Side-chain swaps in an antibody against ribosomal protein L7

The target is 50S ribosomal protein L7 from the Terrabacteria group, possibly just one domain of it: MSKHVPERMCVACRRRRPKGELLRLLLTTAGVEIDPTGKKPGRGAYVCKDSPECWEEKKLRRFAKGQAKALSEALRAFFA

The starting binder is an antibody Fv, numbered sequentially along each chain: VH: EVQLQQSGPVLVKPGASVKISCKASGYDFTEAYTHWVRQSNGKSLEWIGRIKPSNGGTSYKHNFKDKASLTVDKSSSTAYMELHSLTSEDSAVYYCARGWTGYWGQGTTLTVSS VL: QAVVTQESALTTSPGETVTLTCRSSTGAVTSKNLPNWVQEKPDHLFTGLIAGTSFRNPGVPARFSGSLIGDKAALTITGAQTEDEAIYFCALYFNGLGVFGGGTKLTVL

This is the structural model for those sequences.
């Protein structure tokens, strides 16, 4: 019996990684939220843990648009 | 919900060591540093240090390098701070916090009294 | 060593806008310093308000906002309320090391 570890794609670097290496984000009408439990209902997206390059505003702009700066700062604080 | 539950208050004599625990729940314990901070009676907050649970890596404020030792137990999602060679100047409330965000434990009162 | 400086005390009234500031002895505060604002209410009740310049933590009222103003980090309370009477700490991050300011006692009369 093999264990399959689900993979997801990081919205910043576009690499596929095991889900446990990624932090879940929620896209809500009020903006992007960090979901540390991984269990909140709603549309999820993912960003690399332990990869500060993936928390840069530029790398997040396609995903978060006008909220990329705020998300970048929140991620840097979340992981610091 | 993110929670950090700290061990109860401690009363010890000078020269002792104590170990304060901080049990995390509601997040992946390995994803963020655990920070330790103290507040002496009527004083500002002092940052002590941080530990990365995934690899045990630590950083300490220089004046705490010989005072505090930070460890983790990943299997129980618990961070520990051991304080050494206690004096009355170490009497304070000690807090753990997840990341540089704002989730704080409830605090652990340490009283060092002869 | 970096010293983080805050106003020691400020007084405001309900409905007014008040801004608390946070200055570094090493130079201008930038987003790389990850400004962090924490509220202390009586009996050591600490609540993180703002992380990383402007990110409002979940559950924090919208009247609290963070920013960089000139060379300082700032916490603005737009429409202060009596329950906002508290001590507010700023913390700055310097290459993996945290430094707290001395705190600002905010009185709301």
């Amino acid at each position: 019996m093999s264990k399959h570890v689900p993979e997801r794609m990081c919205v910043a670097c576009r690499r596929r990684r095991p889900k446990g290496e990624l932090l879940r984000l929620l896209l809500t009408t009020a903006g992007v939220e960090i979901d540390p439990t991984g269990k909140k209902p709603g549309r999820g997206a993912y960003v690399c843990k332990d990869s500060p390059e993936c928390w840069e505003e530029k790398k997040l702009r396609r995903f978060a648009k006008g909220q990329a700066k705020a998300l970048s700062e929140a991620l840097r604080a979340f992981f610091a | 919900e993110v929670q950090l539950q700290q061990s109860g208050p401690v009363l010890v004599k000078p020269g002792a060591s104590v170990k304060i625990s901080c049990k995390a729940s509601g997040y992946d314990f390995t994803e963020a540093y655990t920070h330790w901070v103290r507040q002496s009676n009527g004083k500002s907050l002092e940052w002590i240090g941080r530990i990365k649970p995934s690899n045990g890596g630590t950083s300490y404020k220089h004046n705490f390098k010989d005072k505090a030792s930070l460890t983790v137990d990943k299997s129980s999602s618990t961070a520990y701070m051991e304080l050494h060679s206690l004096t009355s100047e170490d009497s304070a409330v000690y807090y753990c916090a997840r990341g540089w965000t704002g989730y704080w434990g409830q605090g652990t009162t340490l009283t060092v009294s002869s | 060593q970096a010293v983080v400086t805050q106003e020691s005390a400020l007084t405001t009234s309900p409905g007014e806008t008040v801004t608390l500031t946070c200055r570094s002895s090493t130079g201008a505060v930038t987003s790389k310093n990850l400004p962090n604002w924490v509220q202390e209410k009586p009996d050591h009740l600490f609540t993180g308000l703002i992380a990383g310049t402007s990110f409002r933590n979940p559950g924090v009222p919208a009247r609290f906002s963070g920013s960089l103003i000139g060379d300082k980090a700032a916490l603005t309370i737009t429409g202060a309320q009596t329950e906002d009477e508290a001590i507010y700490f700023c913390a700055l991050y310097f290459n993996g090391l945290g430094v707290f300011g001395g705190g600002t006692k905010l009185t709301v009369l």

The site centers on the target's last helix, from Lys69 to Phe79, and the terminal Ala80. Beside them lie a strand (Val32 to Ile34) and loops carrying Pro36, Lys49 and Asp50. At the start, the heavy chain surrounds the helix's end and forms salt bridges with target Lys49 and Asp50, while the light chain reaches target Glu73, Ala74, Arg76 and Ala80.

All structures and binding outcomes here are computed, not measured. Each candidate carries a swap chosen by a script and is compared with the template, the best design so far.

Is binding worse or better with heavy-chain p.Ala32Leu? Prediction: neither, about the same. In CDR-H1, alanine only grazes target Phe78, while leucine packs against both Phe78 and Phe79. An aliphatic side chain suits these aromatic rings, but the added contact brings no clear gain, and the template stays.

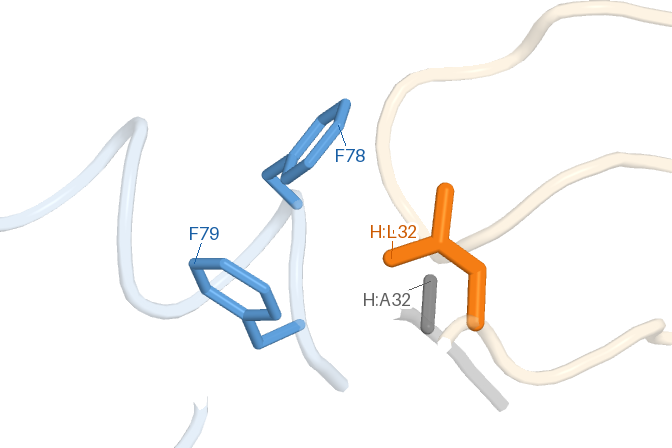
Heavy-chain p.Ala32Leu beside target Phe78 and Phe79, with the old side chain gray, the new one orange and target residues blue. Dashes in these pictures mark polar contacts in a single prediction; the text counts only contacts that most of the models share.

Does the light-chain p.Leu34Phe variant hold onto the target as well as before? Prediction: no, it holds on less well. Both side chains rest against target Arg76 from CDR-L1, and light-chain Phe55 even gains contact with target Val32 and Ile34. The contacts don't explain the decline, though a rigid ring may fit less comfortably than leucine.

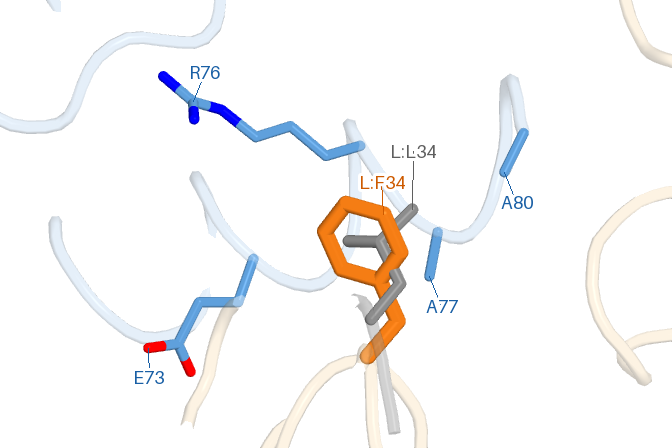
Light-chain p.Leu34Phe with target Glu73, Arg76, Ala77 and Ala80.

Suppose we swap in heavy-chain p.His35Phe. Would that be an upgrade? Prediction: no, a downgrade. This CDR-H1 histidine hydrogen-bonds to the backbone of target Ala80, whereas phenylalanine can only lean against that residue. Heavy-chain Val2 and Arg98 gain contacts elsewhere, but these apparently cannot make up for taking a polar partner from the target's tip.

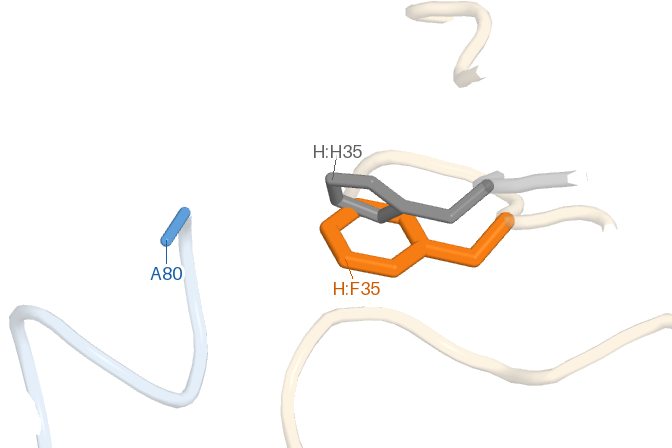
Heavy-chain p.His35Phe with target Ala80.

Is binding worse or better with light-chain p.Tyr93Leu? Prediction: better. The CDR-L3 tyrosine packs against target Ala80, which leucine hardly reaches. Elsewhere, heavy-chain Val2 meets target Pro36, heavy-chain Arg98 hydrogen-bonds to the backbone of target Phe78, and light-chain Thr53 makes a backbone hydrogen bond with target Glu73. The salt bridge from heavy-chain Lys52 to target Asp50 is lost. The smaller side chain may let the helix settle more favorably. This candidate becomes the template.

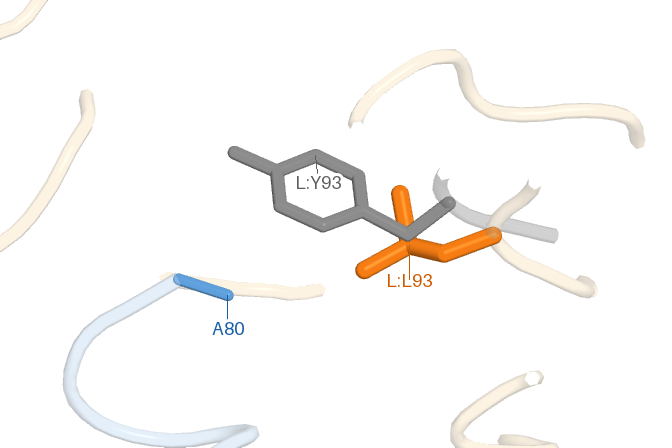
Light-chain p.Tyr93Leu with target Ala80.

Does the light-chain p.Asn57Leu variant keep its grip? Prediction: yes, about as well as before. Neither side chain makes lasting contact with the target from this CDR-L2 position, which probably explains why polarity matters little. Some contacts shift elsewhere, including light-chain Pro58 leaving target Glu33, and the template stays.

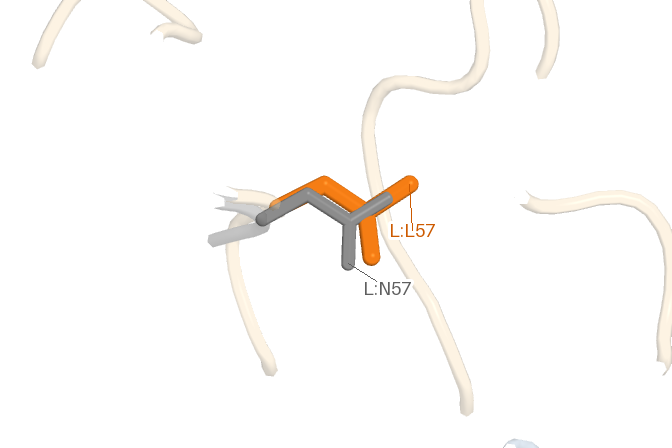
Light-chain p.Asn57Leu, with no target residue near enough to draw.

Would swapping in light-chain p.Gly98Trp be an upgrade? Prediction: no, a downgrade. The CDR-L3 glycine has no stable target contact, and tryptophan adds a hydrogen bond to the backbone of target Ala80, as does heavy-chain Arg50. However, heavy-chain Arg98 and Trp100 lose their hydrogen bonds to the backbone of target Phe78 and Ala80, respectively. The bulky ring seems to unseat the helix's end.

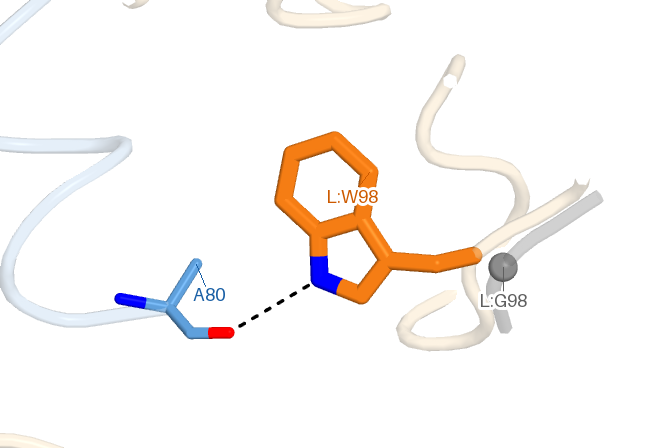
Light-chain p.Gly98Trp with target Ala80.

Is binding worse or better with heavy-chain p.Ala32Leu, now that the template has light-chain Leu93? Prediction: neither, essentially unchanged. Alanine here touches target Phe79, and leucine covers Phe78 as well. Meanwhile, heavy-chain Glu31 loses its packing against target Phe78 and its salt bridge to target Lys49, and heavy-chain Val2 leaves target Pro36. Gains and losses plausibly cancel, and the template stays.

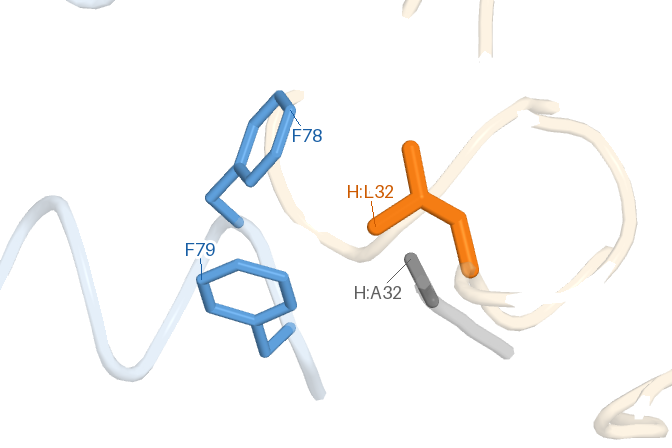
Heavy-chain p.Ala32Leu with target Phe78 and Phe79.

Does the heavy-chain p.Tyr33Ala variant hold on as well as the template? Prediction: no, less well. The CDR-H1 tyrosine lies against target Ala80, while alanine only brushes Phe78 and Ala80. Heavy-chain Arg98 and Trp100 also lose hydrogen bonds to the target's backbone. The ring probably provides a wall for the target's tip that a methyl group is too small to replace.

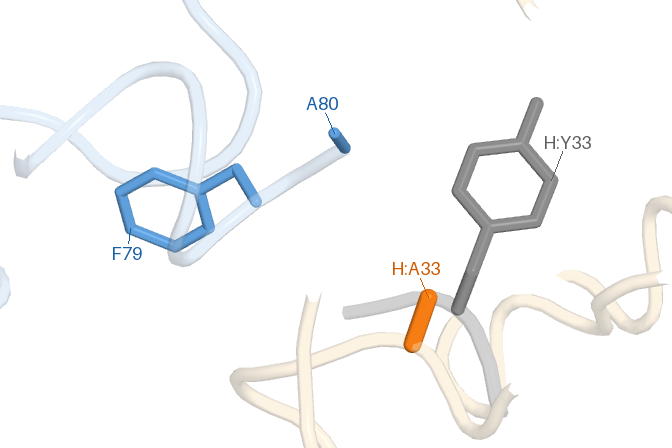
Heavy-chain p.Tyr33Ala with target Phe79 and Ala80.

Suppose we try light-chain p.Leu93Gln. Is that an upgrade? Prediction: no, a downgrade. Both residues only skim target Ala80. The salt bridge from heavy-chain Lys52 to target Asp50 returns, but heavy-chain Arg98 and Trp100 lose bonds to the target's backbone, and light-chain Phe55 leaves target Leu71. Since leucine outperforms both tyrosine and glutamine in the model, this position seems to prefer a side chain that is both modest in size and nonpolar.

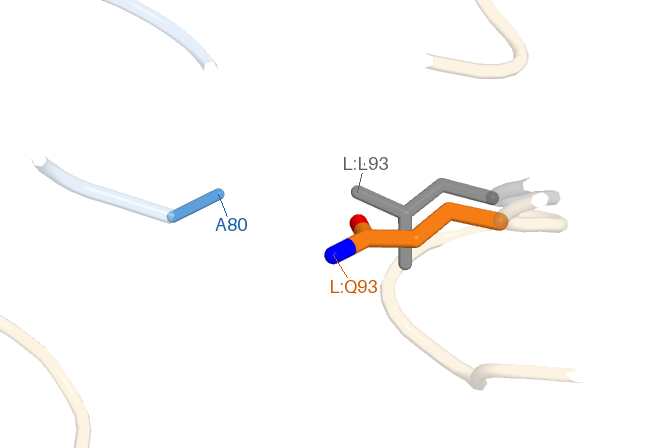
Light-chain p.Leu93Gln with target Ala80.

Is binding worse or better with light-chain p.Ser54Asp? Prediction: worse. In CDR-L2, serine sits at the fringe of target Ala70 and Glu73, and aspartate keeps only a faint contact with Glu73. Placing a negative charge near that glutamate is a likely cause. The neighboring light-chain Phe55 also loses touch with target Leu71.

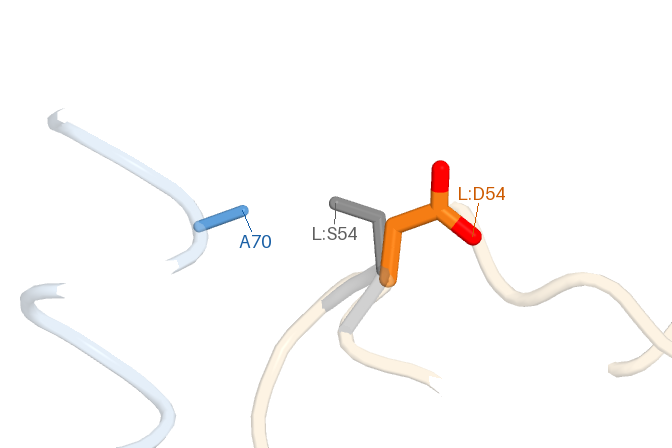
Light-chain p.Ser54Asp with target Ala70.

Does the heavy-chain p.Tyr103Gly variant still hold on as well? Prediction: yes, roughly as well. Removing this CDR-H3 ring ends its packing against target Pro36, but heavy-chain Tyr27 picks up that contact and heavy-chain Thr101 meets target Ala77. These may offset the loss, along with that of the backbone bonds from heavy-chain Arg98 and Trp100. The template stays.

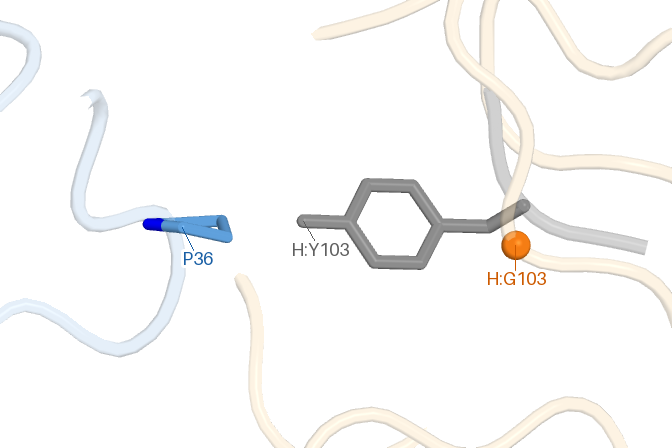
Heavy-chain p.Tyr103Gly with target Pro36.

Would light-chain p.Phe55Tyr be an upgrade? Prediction: yes, an upgrade. The CDR-L2 phenylalanine packs against target Ala70, Leu71 and Ala74. Tyrosine keeps the Ala74 contact and hydrogen-bonds to the backbone of target Ile34. Its hydroxyl apparently lets one side chain link the target's helix and strand, which seems worth more than the packing it gives up. This candidate becomes the template.

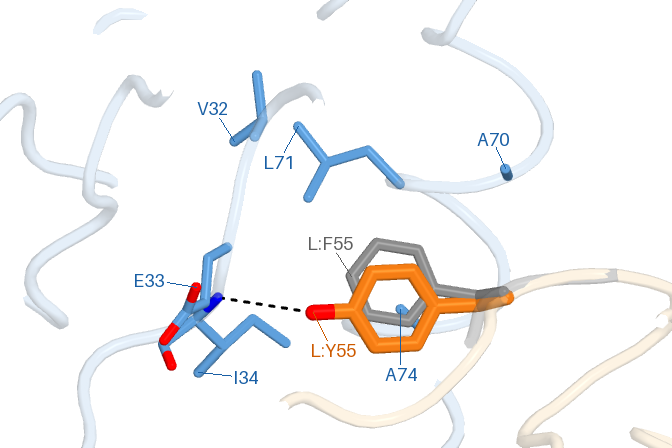
Light-chain p.Phe55Tyr with target Val32, Glu33, Ile34, Ala70, Leu71 and Ala74.

Is binding worse or better with light-chain p.Gly98Trp on this template? Prediction: far worse. Where glycine makes no lasting contact, tryptophan both packs against target Ala80 and bonds to its backbone. Yet heavy-chain Trp100 loses its backbone hydrogen bond with target Ala77, and heavy-chain Arg98 comes away from target Phe78. As before, contacts gained at the tip seem to cost CDR-H3 its hold on the helix.

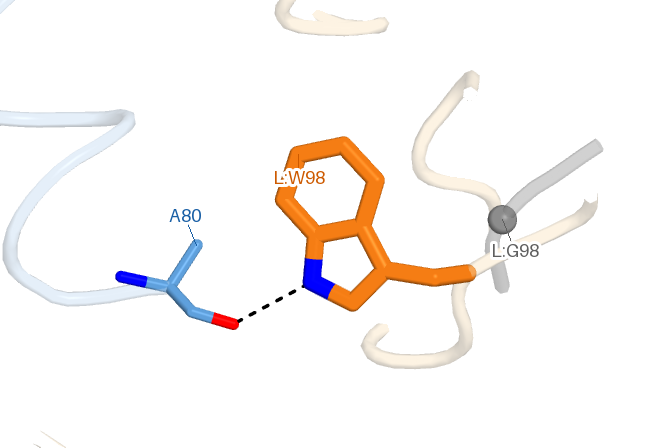
Light-chain p.Gly98Trp with target Ala80.

Does the light-chain p.Gly52Arg variant hold on as well as before? Prediction: no, far less well. This CDR-L2 glycine just reaches target Glu73, so a positive charge might look attractive. With arginine, though, the model cannot place the antibody on the target with any confidence, leaving no contacts to interpret. There may be no room for a long side chain so near the helix.

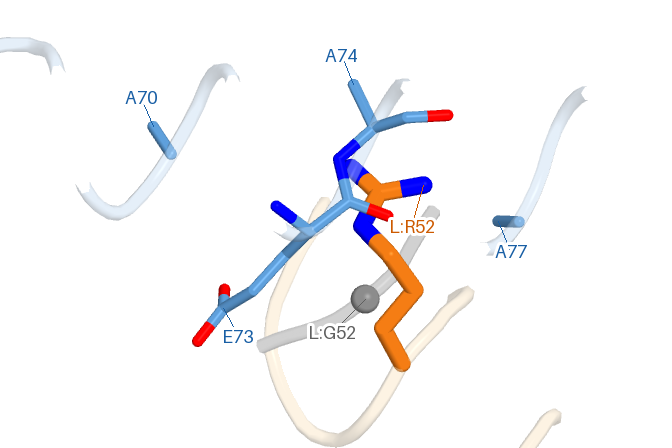
Light-chain p.Gly52Arg with target Ala70, Glu73, Ala74 and Ala77.

Suppose we swap in heavy-chain p.Ala32Leu with light-chain Leu93 and Tyr55 both present. Would that be an upgrade? Prediction: yes, an upgrade. Leucine turns a glancing contact with target Phe78 into packing against Phe78 and Phe79, and light-chain Tyr55 gains contact with target Ala70. Heavy-chain Glu31 again gives up target Lys49's salt bridge and its packing on target Phe78. Only Tyr55 separates this background from that of the previous attempt, so it may hold the helix where leucine becomes useful. This candidate becomes the template.

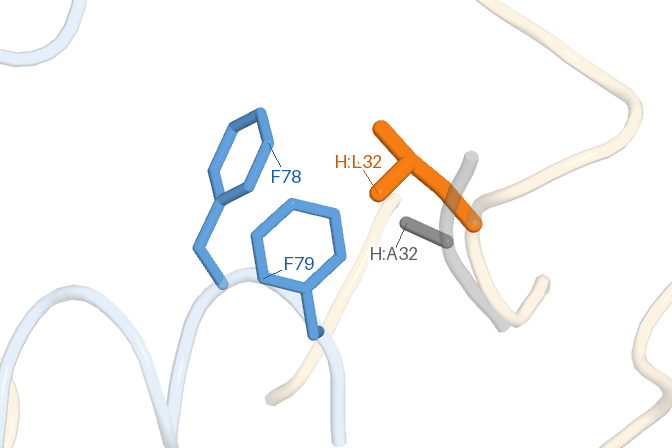
Heavy-chain p.Ala32Leu with target Phe78 and Phe79.

Is binding worse or better with light-chain p.Ser31His? Prediction: neither, about the same. Serine and histidine both lie against target Glu73 from CDR-L1, and light-chain Thr53 adds some packing there. The position seems to have room for either polar side chain, and the template stays.

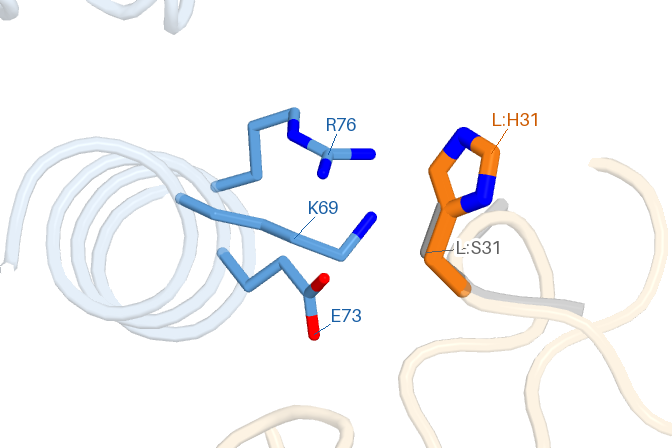
Light-chain p.Ser31His with target Lys69, Glu73 and Arg76.

Does the heavy-chain p.Leu32Pro variant keep its grip? Prediction: no, it holds on less well. Proline retains target Phe78 but loses Phe79, and light-chain Ser31 and Leu34 come away from target Glu73. The salt bridge from heavy-chain Glu31 to target Lys49 returns without rescuing the candidate. Proline's shorter reach and constrained backbone may both contribute.

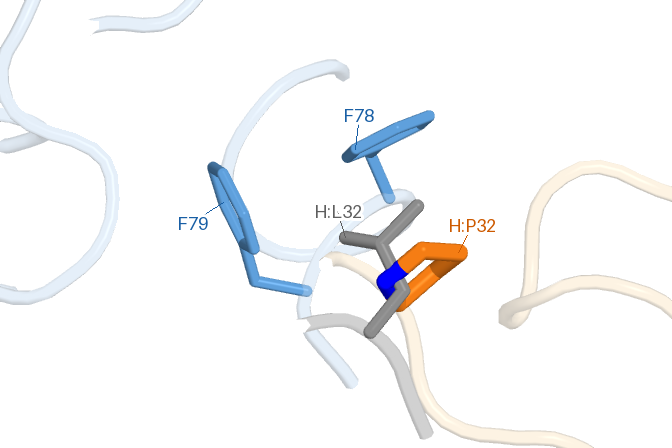
Heavy-chain p.Leu32Pro with target Phe78 and Phe79.

The best design overall combines heavy-chain p.Ala32Leu with light-chain p.Phe55Tyr + p.Tyr93Leu. It is predicted to bind far better than the start, with a confidently modelled interface: VH: EVQLQQSGPVLVKPGASVKISCKASGYDFTELYTHWVRQSNGKSLEWIGRIKPSNGGTSYKHNFKDKASLTVDKSSSTAYMELHSLTSEDSAVYYCARGWTGYWGQGTTLTVSS VL: QAVVTQESALTTSPGETVTLTCRSSTGAVTSKNLPNWVQEKPDHLFTGLIAGTSYRNPGVPARFSGSLIGDKAALTITGAQTEDEAIYFCALLFNGLGVFGGGTKLTVL

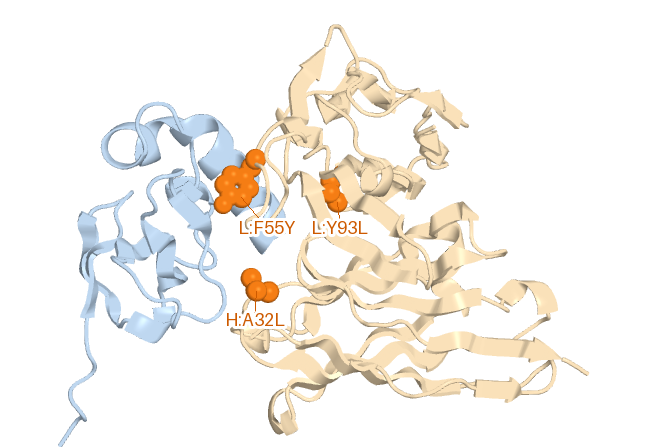
The final complex, with the target pale blue, the binder pale orange and the side chains that differ from the start as orange spheres.

The predictions favor a binder that cradles the end of the target's last helix. That means heavy-chain Leu32 against target Phe78 and Phe79, at least once light-chain Tyr55 is present, and a ring at heavy-chain 33 and a hydrogen-bonding histidine at heavy-chain 35 for target Ala80. Heavy-chain Arg98 and Trp100, never swapped themselves, hold target Phe78 and Ala77. Heavy-chain Asp28 and Lys52 pair with target Lys49 and Asp50 in the final model, though regaining a salt bridge to that loop does not rescue a candidate.

On the light chain, the predictions favor leucine at 34 and 93 and tyrosine at 55. That tyrosine rests on target Ala70 and Ala74 while bonding to the strand's backbone, at Val32 in the final model. Light-chain 31 and 57 and heavy-chain 103 tolerate the swaps tried. The changes to avoid are bulky replacements for light-chain Gly52 and Gly98, a negative charge at light-chain 54 near target Glu73, glutamine at light-chain 93 and proline at heavy-chain 32.